A protein surface made largely of helices poses a chemical problem: a binder must shield exposed hydrocarbon from water while leaving nearby charges either solvated or paired. The target here was the Nu1 subunit of terminase, a phage DNA packaging protein, from Succinivibrionaceae.

Target sequence: MSDYFSDGVSRRAFARDIGVDEKTVRNLISKGILTTDSNQQISLSQGRKAYNTYKKKQEQASEKIEKISKKVCADLNGKNSQDFKKLLTSWLEGIDSNPGQVLNSAKAYLTALQVQEQKMKVDEMEKRLIPVERINRDAEEAGSLIRSKLITIPSRVATICEGRTARDIEEIIDTEINKALEELQKLFV

Starting minibinder, 67 residues: MLERYIKETRDEDGEVVYVFDYRKFWRRLLEAARQAKEDLRRLRESGELTPEKAVAVVLAMIAYMLN

The predicted pose of the binder on its target:
């Protein structure tokens, strides 16, 4: 291995060459995507190739998320509840190749489902002409509290489960689900 | 908003009010939780359970509740 790249440039110069911040270049070095020589320089040719490969992988992951999101929207139009299991299975099969992007896909799915539910709700209210002021204030507060409790579970799970074994993960999440059930049960009369 | 769990009832004066149907919500939540725990167990037994997949299972549980 040469101690110096013949086409070596500084991190700042390399950042200018590929059109990104120097911080981005430092992050790519820390991830092992870019390599530096003894002078802390990056090969222009090797660096460009590594960056382009990295970007291609990122674009492929983004395309996969976009395809999943479009499929979710089509499935929601069909109103088929069995499709939730099929969609979850599809996400789980994809996680091994790009775990971070699959989590974003799951969040995008939840958002798309909420948008579709909101659209159907507006149509039903207009048809039935329900006076909004007749929704009980306690019912609105209960719905808000329940949504708040449910939505916090994914972030708590992600934090607690990092670096844990599969057995620990299952036990931790079982406990978190049971905690949420107990907290929500206390809201009921 | 959890409007699928809102039901019509009447107050003491006979006026229509809309209240939260806790029984319907609770039944659906227990079903979703049971399925999520089963999915986690299957992933653990197959050696595929990771933190990322666990989050996906929980998100799918919540999506089931909102749909």
């Amino acid at each position: 291995m040469s101690d110096y790249f013949s086409d070596g440039v500084s991190r700042r110069a390399f950042a200018r060459d590929i059109g990104v911040d120097e911080k981005t270049v430092r992050n790519l070095i820390s991830k092992g995507i870019l390599t530096t020589d003894s002078n802390q320089q990056i090969s222009l040719s090797q660096g460009r190739k590594a960056y382009n490969t990295y970007k291609k992988k990122q674009e492929q992951a983004s395309e996969k998320i976009e395809k999943i999101s479009k499929k979710v929207c089509a499935d929601l139009n069909g109103k088929n509840s069995q499709d939730f299991k099929k969609l979850l299975t599809s996400w789980l099969e994809g996680i091994d190749s790009n775990p971070g992007q699959v989590l974003n896909s799951a969040k995008a799915y939840l958002t798309a489902l909420q948008v579709q539910e909101q659209k159907m709700k507006v149509d039903e209210m207009e048809k039935r002409l329900i006076p909004v002021e007749r929704i009980n204030r306690d019912a609105e507060e209960a719905g808000s509290l329940i949504r708040s409790k449910l939505i916090t579970i994914p972030s708590r799970v992600a934090t607690i489960c990092e670096g844990r074994t599969a057995r620990d993960i299952e036990e931790i999440i079982d406990t978190e689900i049971n905690k949420a059930l107990e907290e929500l049960q206390k809201l009921f009369v | 908003m959890l409007e699928r769990y809102i039901k019509e009832t009447r107050d003491e004066d006979g006026e229509v009010v809309y209240v939260f149907d806790y029984r319907k919500f609770w039944r659906r939540l227990l079903e979703a939780a049971r399925q999520a725990k089963e999915d986690l167990r299957r992933l653990r037994e197959s050696g595929e359970l990771t933190p990322e997949k666990a989050v996906a299972v929980v998100l799918a549980m919540i999506a089931y509740m909102l749909n």

All structures and binding outcomes below were computed predictions, not measurements. Each trial edited the incumbent, the best design up to that point.

## Trial 1: Position 65

Per the model, valine in place of Met65, in the binder's second helix, probably raised affinity greatly. Methionine had no steady target partner, and valine only grazed the target's Leu150, while binder Phe20 gained contact with target Ala142. These small changes did not explain so large an effect. The variant became the incumbent.

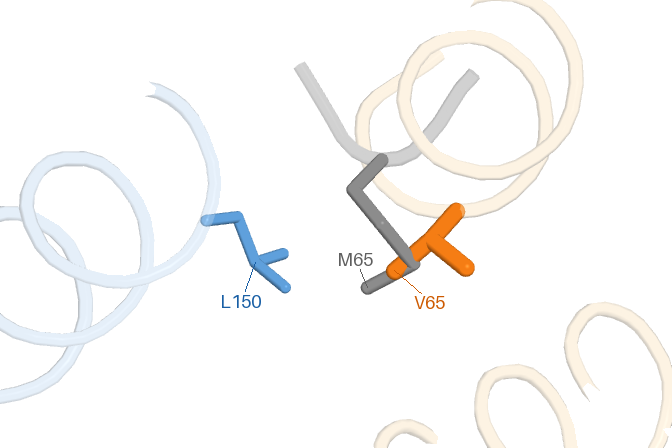
Valine in place of Met65 near target Leu150, with the old side chain gray, the new one orange and target residues blue. Dashes in these pictures mark polar contacts in a single prediction; the text counts only contacts that most of the models share.

## Trial 2: Positions 49 and 67

With phenylalanine in place of Leu49 and aspartate in place of Asn67, both in binder loops, affinity was estimated to be lower than the incumbent's. Phenylalanine met the same target residues as leucine: Ala166, Ile169 and Glu170. Aspartate added a hydrogen bond to target Ser81 and a salt bridge to Lys85, but the binder's first helix lost some nonpolar contacts, which may have mattered more. Neither edit was kept.

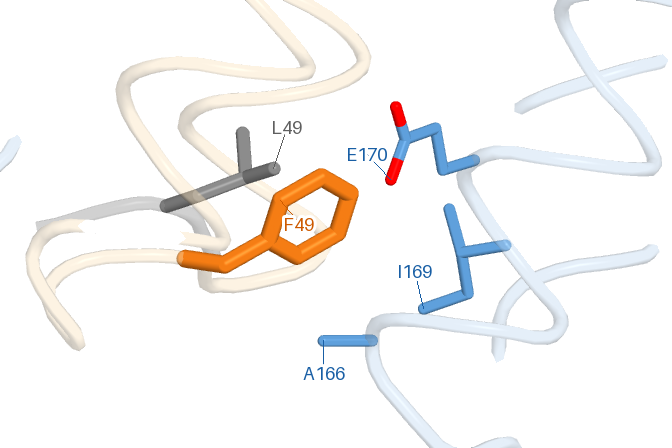
Phenylalanine in place of Leu49, beside target Ala166, Ile169 and Glu170.

## Trial 3: Positions 20, 22 and 57

Methionine in place of Phe20, valine in place of Tyr22 and methionine in place of Val57 were together predicted to be detrimental to binding. Replacing the rings cost contacts with target Ala139 and Ala142, respectively, although binder Met57 reached target Leu88. The binder shifted, and its Tyr18 lost backbone hydrogen bonds to target Arg134 and Asn136, a plausible source of the penalty. The incumbent stood.

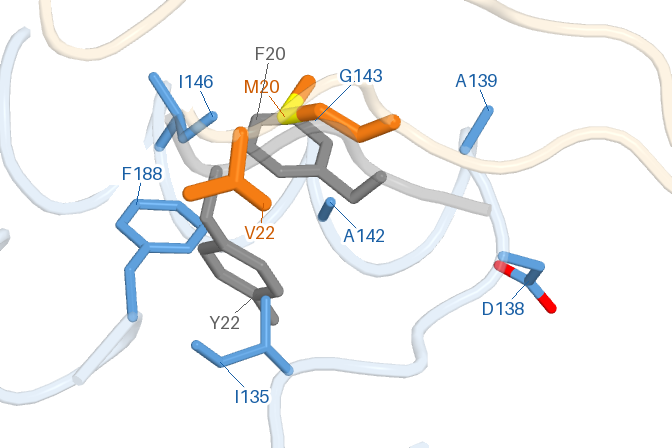
Methionine in place of Phe20 and valine in place of Tyr22, near target Ala139, Ala142, Ile146 and Phe188.

## Trial 4: Positions 3, 26 and 52

Per the model, leucine in place of Glu3, phenylalanine in place of Trp26 and aspartate in place of Glu52 probably left affinity about the same. Leucine found target Lys121 and Glu124, and aspartate met target Val102. The smaller ring retained target Leu184, Gln185 and Phe188 but lost Leu181. Gains and losses may have cancelled, and the edits were dropped.

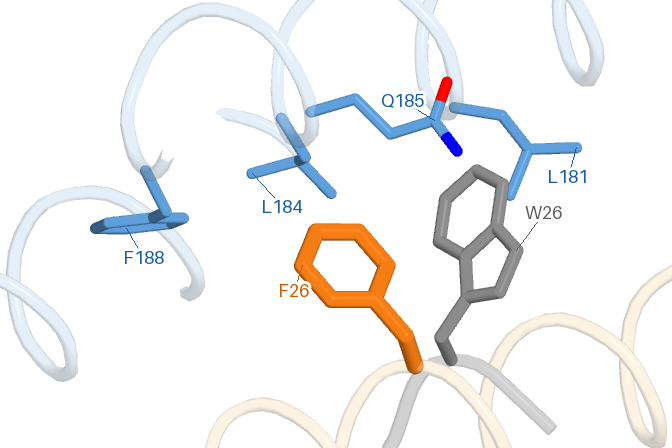
Phenylalanine in place of Trp26, with target Leu181, Leu184, Gln185 and Phe188.

## Trial 5: Positions 22 and 59

With arginine in place of Tyr22 and serine in place of Leu59, one in each binder helix, estimated affinity was higher than the incumbent's. Arginine gave up target Ala142 but kept Phe188, forming a salt bridge with Asp138 and a hydrogen bond to the Leu187 backbone. Leucine had touched target Trp91 and Pro154; serine lay against target Tyr109 and hydrogen-bonded to it through the binder's backbone. The new polar bonds may have helped, though neither edit was tested alone. Both were carried forward.

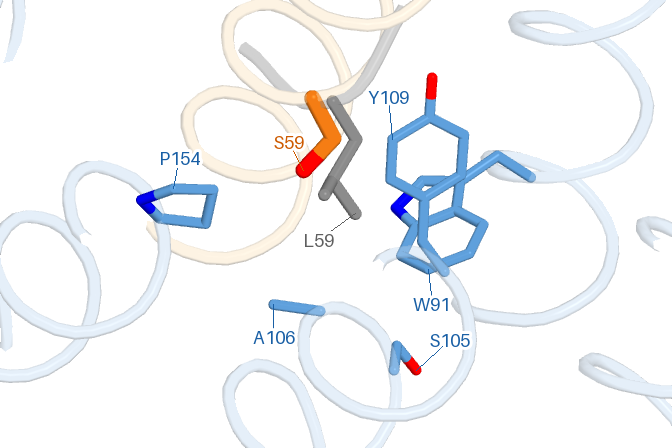
Serine in place of Leu59, among target Trp91, Tyr109 and Pro154.

## Trial 6: Positions 16, 20 and 40

Isoleucine in place of Val16, glycine in place of Phe20 and valine in place of Leu40 were together roughly neutral for predicted binding. Position 16 still only brushed target Arg134, while the new valine kept target Ile173 and added Glu170. Glycine surrendered the ring's packing against target Ala139, Ala142, Ile146 and Phe188. New contacts elsewhere, including binder Val19 with target Asn136, perhaps compensated. The incumbent was retained.

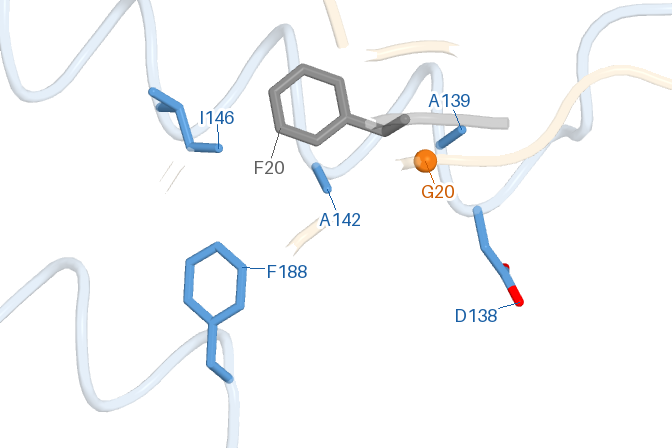
Glycine in place of Phe20, opposite target Ala139, Ala142, Ile146 and Phe188.

## Trial 7: Positions 30, 51 and 56

Tryptophan in place of Leu30, phenylalanine in place of Pro51 and leucine in place of Ala56 probably lowered affinity, per the model. In the second helix, phenylalanine left target Ile169 and spread across Leu103, Ala158, Cys161 and Glu162, while the new leucine engaged target Trp91 and Val102. Tryptophan, however, lost position 30's contact with target Leu181 and found no substitute. The added bulk may have fitted poorly, and none of it was kept.

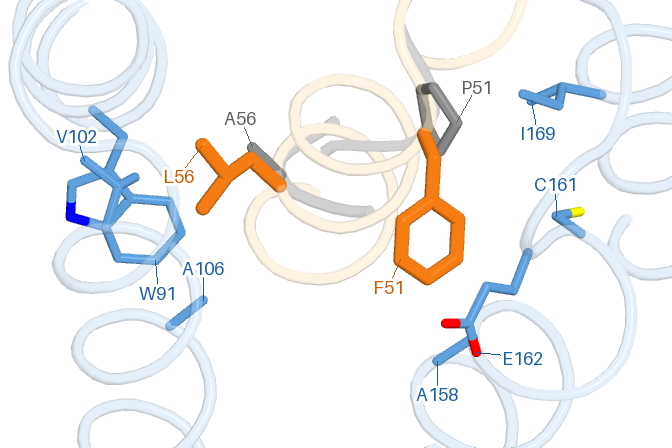
Phenylalanine in place of Pro51 and leucine in place of Ala56, near target Trp91, Val102, Cys161 and Ile169.

## Trial 8: Positions 59 and 63

With isoleucine in place of Ser59 and tyrosine in place of Ala63, both in the second helix, affinity was estimated to be close to the incumbent's. Isoleucine touched target Tyr109 and Pro154, but the backbone hydrogen bond disappeared. Tyrosine reached target Leu76, Phe84 and Leu113, where alanine had made only faint contacts nearby. Losses at binder Met1, Ile6 and Gln35 possibly offset this extra packing. The incumbent remained.

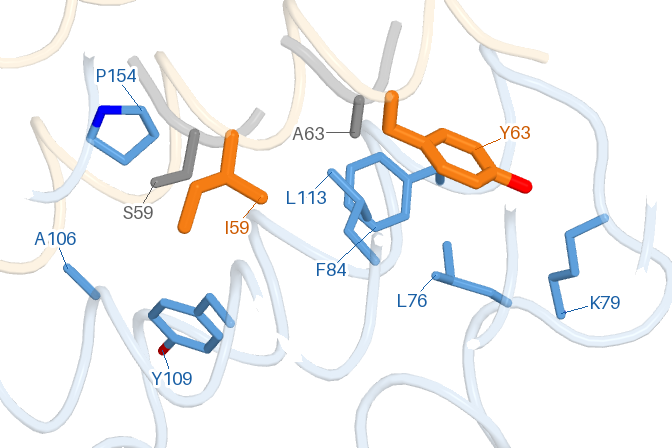
Tyrosine in place of Ala63 and isoleucine in place of Ser59, with target Leu76, Phe84, Tyr109, Leu113 and Pro154.

## Trial 9: Positions 41 and 49

Lysine in place of Arg41 and valine in place of Leu49 were jointly detrimental to modelled binding. Either basic side chain merely skimmed target Glu170. Valine, in the loop between the helices, held target Ala166 and Ile169 but no longer reached Glu170. Its shorter reach may have contributed, as may the lost packing of binder Tyr18 against target Arg134. Both edits were discarded.

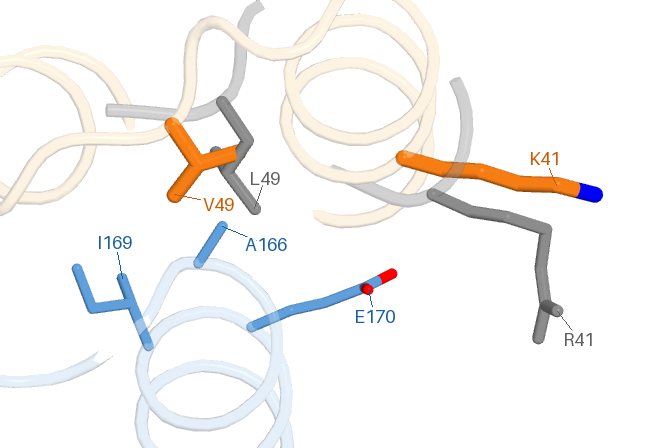
Valine in place of Leu49 and lysine in place of Arg41, beside target Ala166, Ile169 and Glu170.

## Trial 10: Position 1

Per the model, arginine in place of Met1, at the binder's amino terminus, probably reduced affinity. Methionine had rested against target Glu117 and Arg147, whereas arginine lay against Met120. A positive side chain was perhaps unwelcome near target Arg147, where an uncharged one could settle. Methionine stayed.

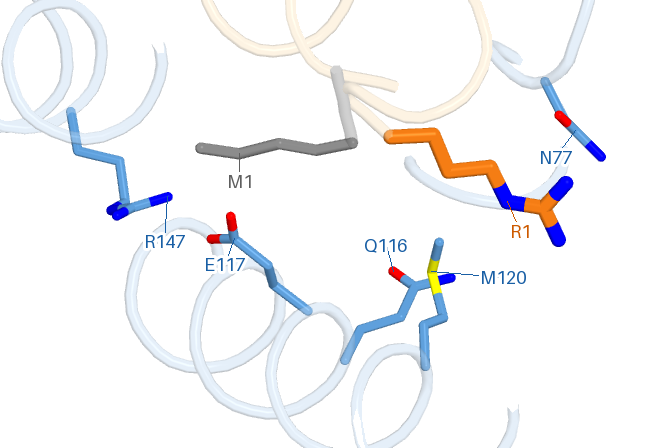
Arginine in place of Met1, near target Glu117, Met120 and Arg147.

## Trial 11: Positions 29, 33 and 62

The variant with glutamine in place of Leu29, arginine in place of Ala33 and valine in place of Ile62 had lower estimated affinity than the incumbent. Both first-helix positions still touched target Leu181, and arginine added Ile177 and a hydrogen bond to Asn178. Valine preserved contact with target Leu150 and Pro154. Yet the binder moved, breaking its Tyr18 backbone bond to target Arg134. Placing polar groups against hydrocarbon may have been costly. The edits were rejected.

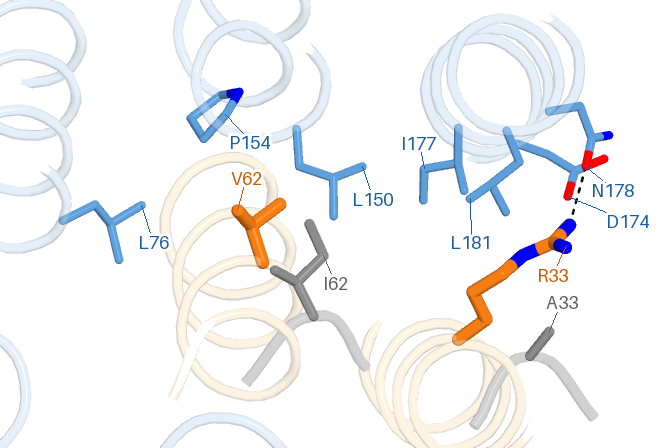
Valine in place of Ile62 and arginine in place of Ala33, with target Leu150, Pro154, Ile177, Asn178 and Leu181.

## Trial 12: Positions 36 and 41

Aspartate in place of Ala36 and histidine in place of Arg41, both in the first helix, were predicted to harm binding. Two glancing contacts became closer: histidine hydrogen-bonded to target Glu170, and aspartate pressed against target Ile177, which could offer its charge no partner. That mismatch may explain why the binder repositioned and its Phe25 left target Phe188. The incumbent held.

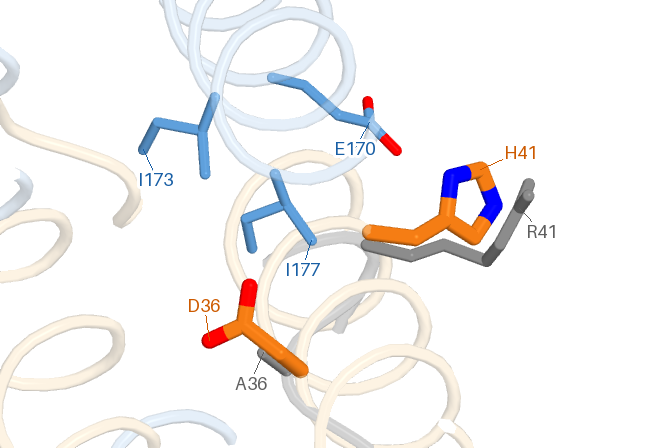
Aspartate in place of Ala36 and histidine in place of Arg41 near target Glu170, Ile173 and Ile177, with the old binder laid onto the new pose.

## Trial 13: Positions 40 and 60

According to the model, phenylalanine in place of Leu40 and leucine in place of Ala60 probably weakened binding. The ring simply kept target Ile173, while the new leucine added target Phe84 to alanine's contact with Leu88. Binder Lys37 lost its packing against target Asp174, and binder Gln35 left target Phe84, suggesting that larger side chains disturbed neighbouring contacts. Neither was adopted.

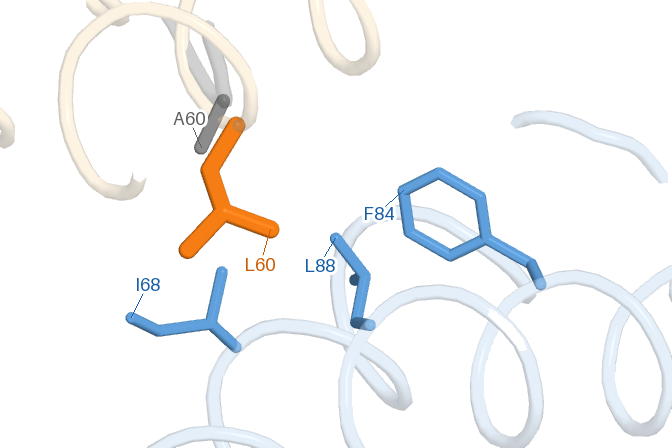
Leucine in place of Ala60, near target Ile68, Phe84 and Leu88.

## Trial 14: Positions 1, 52 and 64

With glutamate in place of Met1, isoleucine in place of Glu52 and valine in place of Tyr64, estimated affinity fell below the incumbent's. The new glutamate formed a salt bridge with target Arg147. However, position 52 lost target Ile95 and Val102, position 64 lost target Phe84, and the binder shifted. Loosening both ends of the second helix probably outweighed the charge pair. The incumbent was unchanged.

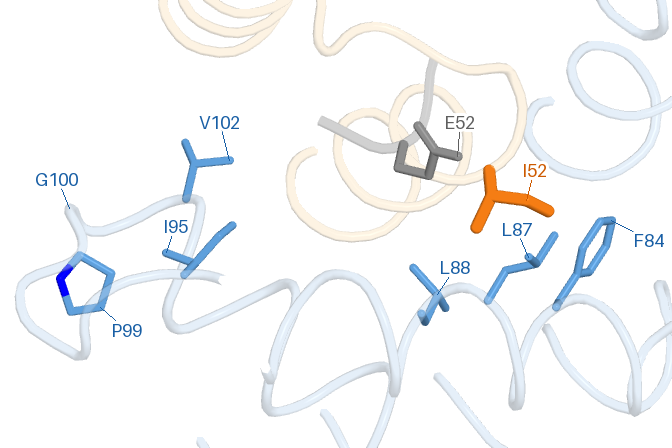
Isoleucine in place of Glu52, with target Ile95, Pro99 and Val102.

## Trial 15: Positions 22, 42 and 54

Tyrosine in place of Arg22, valine in place of Arg42 and glycine in place of Ala54 were together beneficial for predicted binding. The restored tyrosine exchanged arginine's polar bonds for contact with target Ala142 and kept Phe188. Position 42 had no steady target partner before or after, and glycine, like alanine, only grazed target Ile173. A ring may have suited the nonpolar patch, but no edit could be credited separately. All three were carried forward.

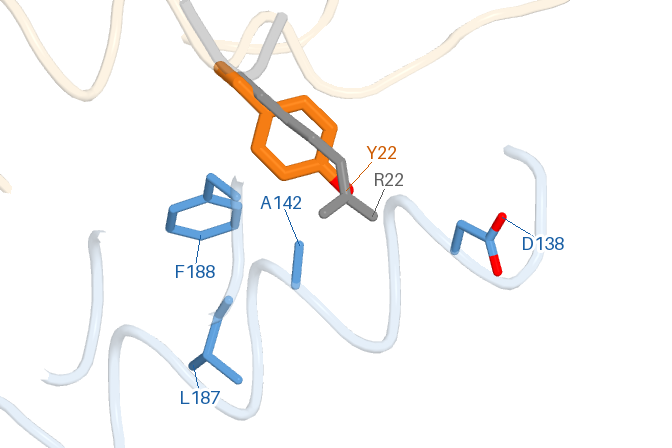
Tyrosine in place of Arg22, among target Asp138, Ala142, Leu187 and Phe188.

## Trial 16: Positions 39 and 52

Per the model, proline in place of Asp39 and aspartate in place of Glu52 probably lowered affinity. Position 39 went from brushing target Leu88 to engaging Val72, Leu76 and Leu88, while position 52 traded target Pro99 and Val102 for Ile95. Binder Lys37 lost packing against target Asp174 and Ile177. Proline, lacking a backbone hydrogen-bond donor, may have distorted the first helix. Neither edit was kept.

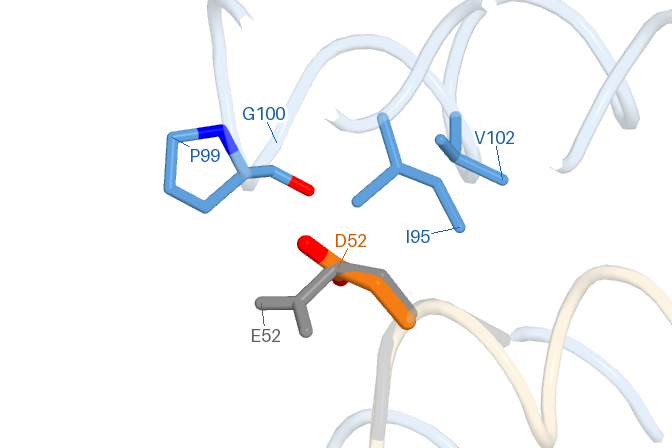
Aspartate in place of Glu52, near target Ile95, Pro99 and Val102.

## The final design

The trial 15 variant ranked best overall, with predicted binding far better than that of the start. It carried valine in place of Arg42, glycine in place of Ala54, serine in place of Leu59 and valine in place of Met65.

Final sequence: MLERYIKETRDEDGEVVYVFDYRKFWRRLLEAARQAKEDLRVLRESGELTPEKGVAVVSAMIAYVLN

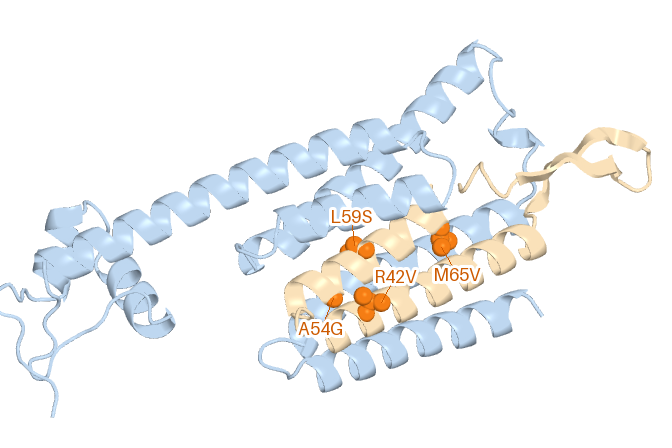
The final complex, with the target pale blue, the binder pale orange and side chains that differ from the start as orange spheres.

The predictions favored a broad nonpolar interface with a few polar anchors. Binder Tyr18 paired its backbone with target Arg134 and Asn136. Aromatic residues at binder positions 22, 25 and 26, with leucines at 29 and 30, covered target Ala142, Ile146, Leu181, Leu184 and Phe188. Binder Lys37 and Arg44 supplied positive charges for target Asp174 and Glu170, and binder Leu40 and Leu49 met target Ile173 and Ile169. Along the second helix, binder Val58, Ile62 and Tyr64 covered target Ile153, Leu150 and Phe84.

Single edits supported valine over methionine at binder position 65 and methionine over arginine at position 1. Combined edits more tentatively favored leucine at 49 and small residues at 56 and 60, while positions 20 and 59 tolerated variety. The predictions argued against charges facing the target's Ile177 and Leu181, proline within the first helix, and extra bulk or salt bridges gained at the expense of existing contacts.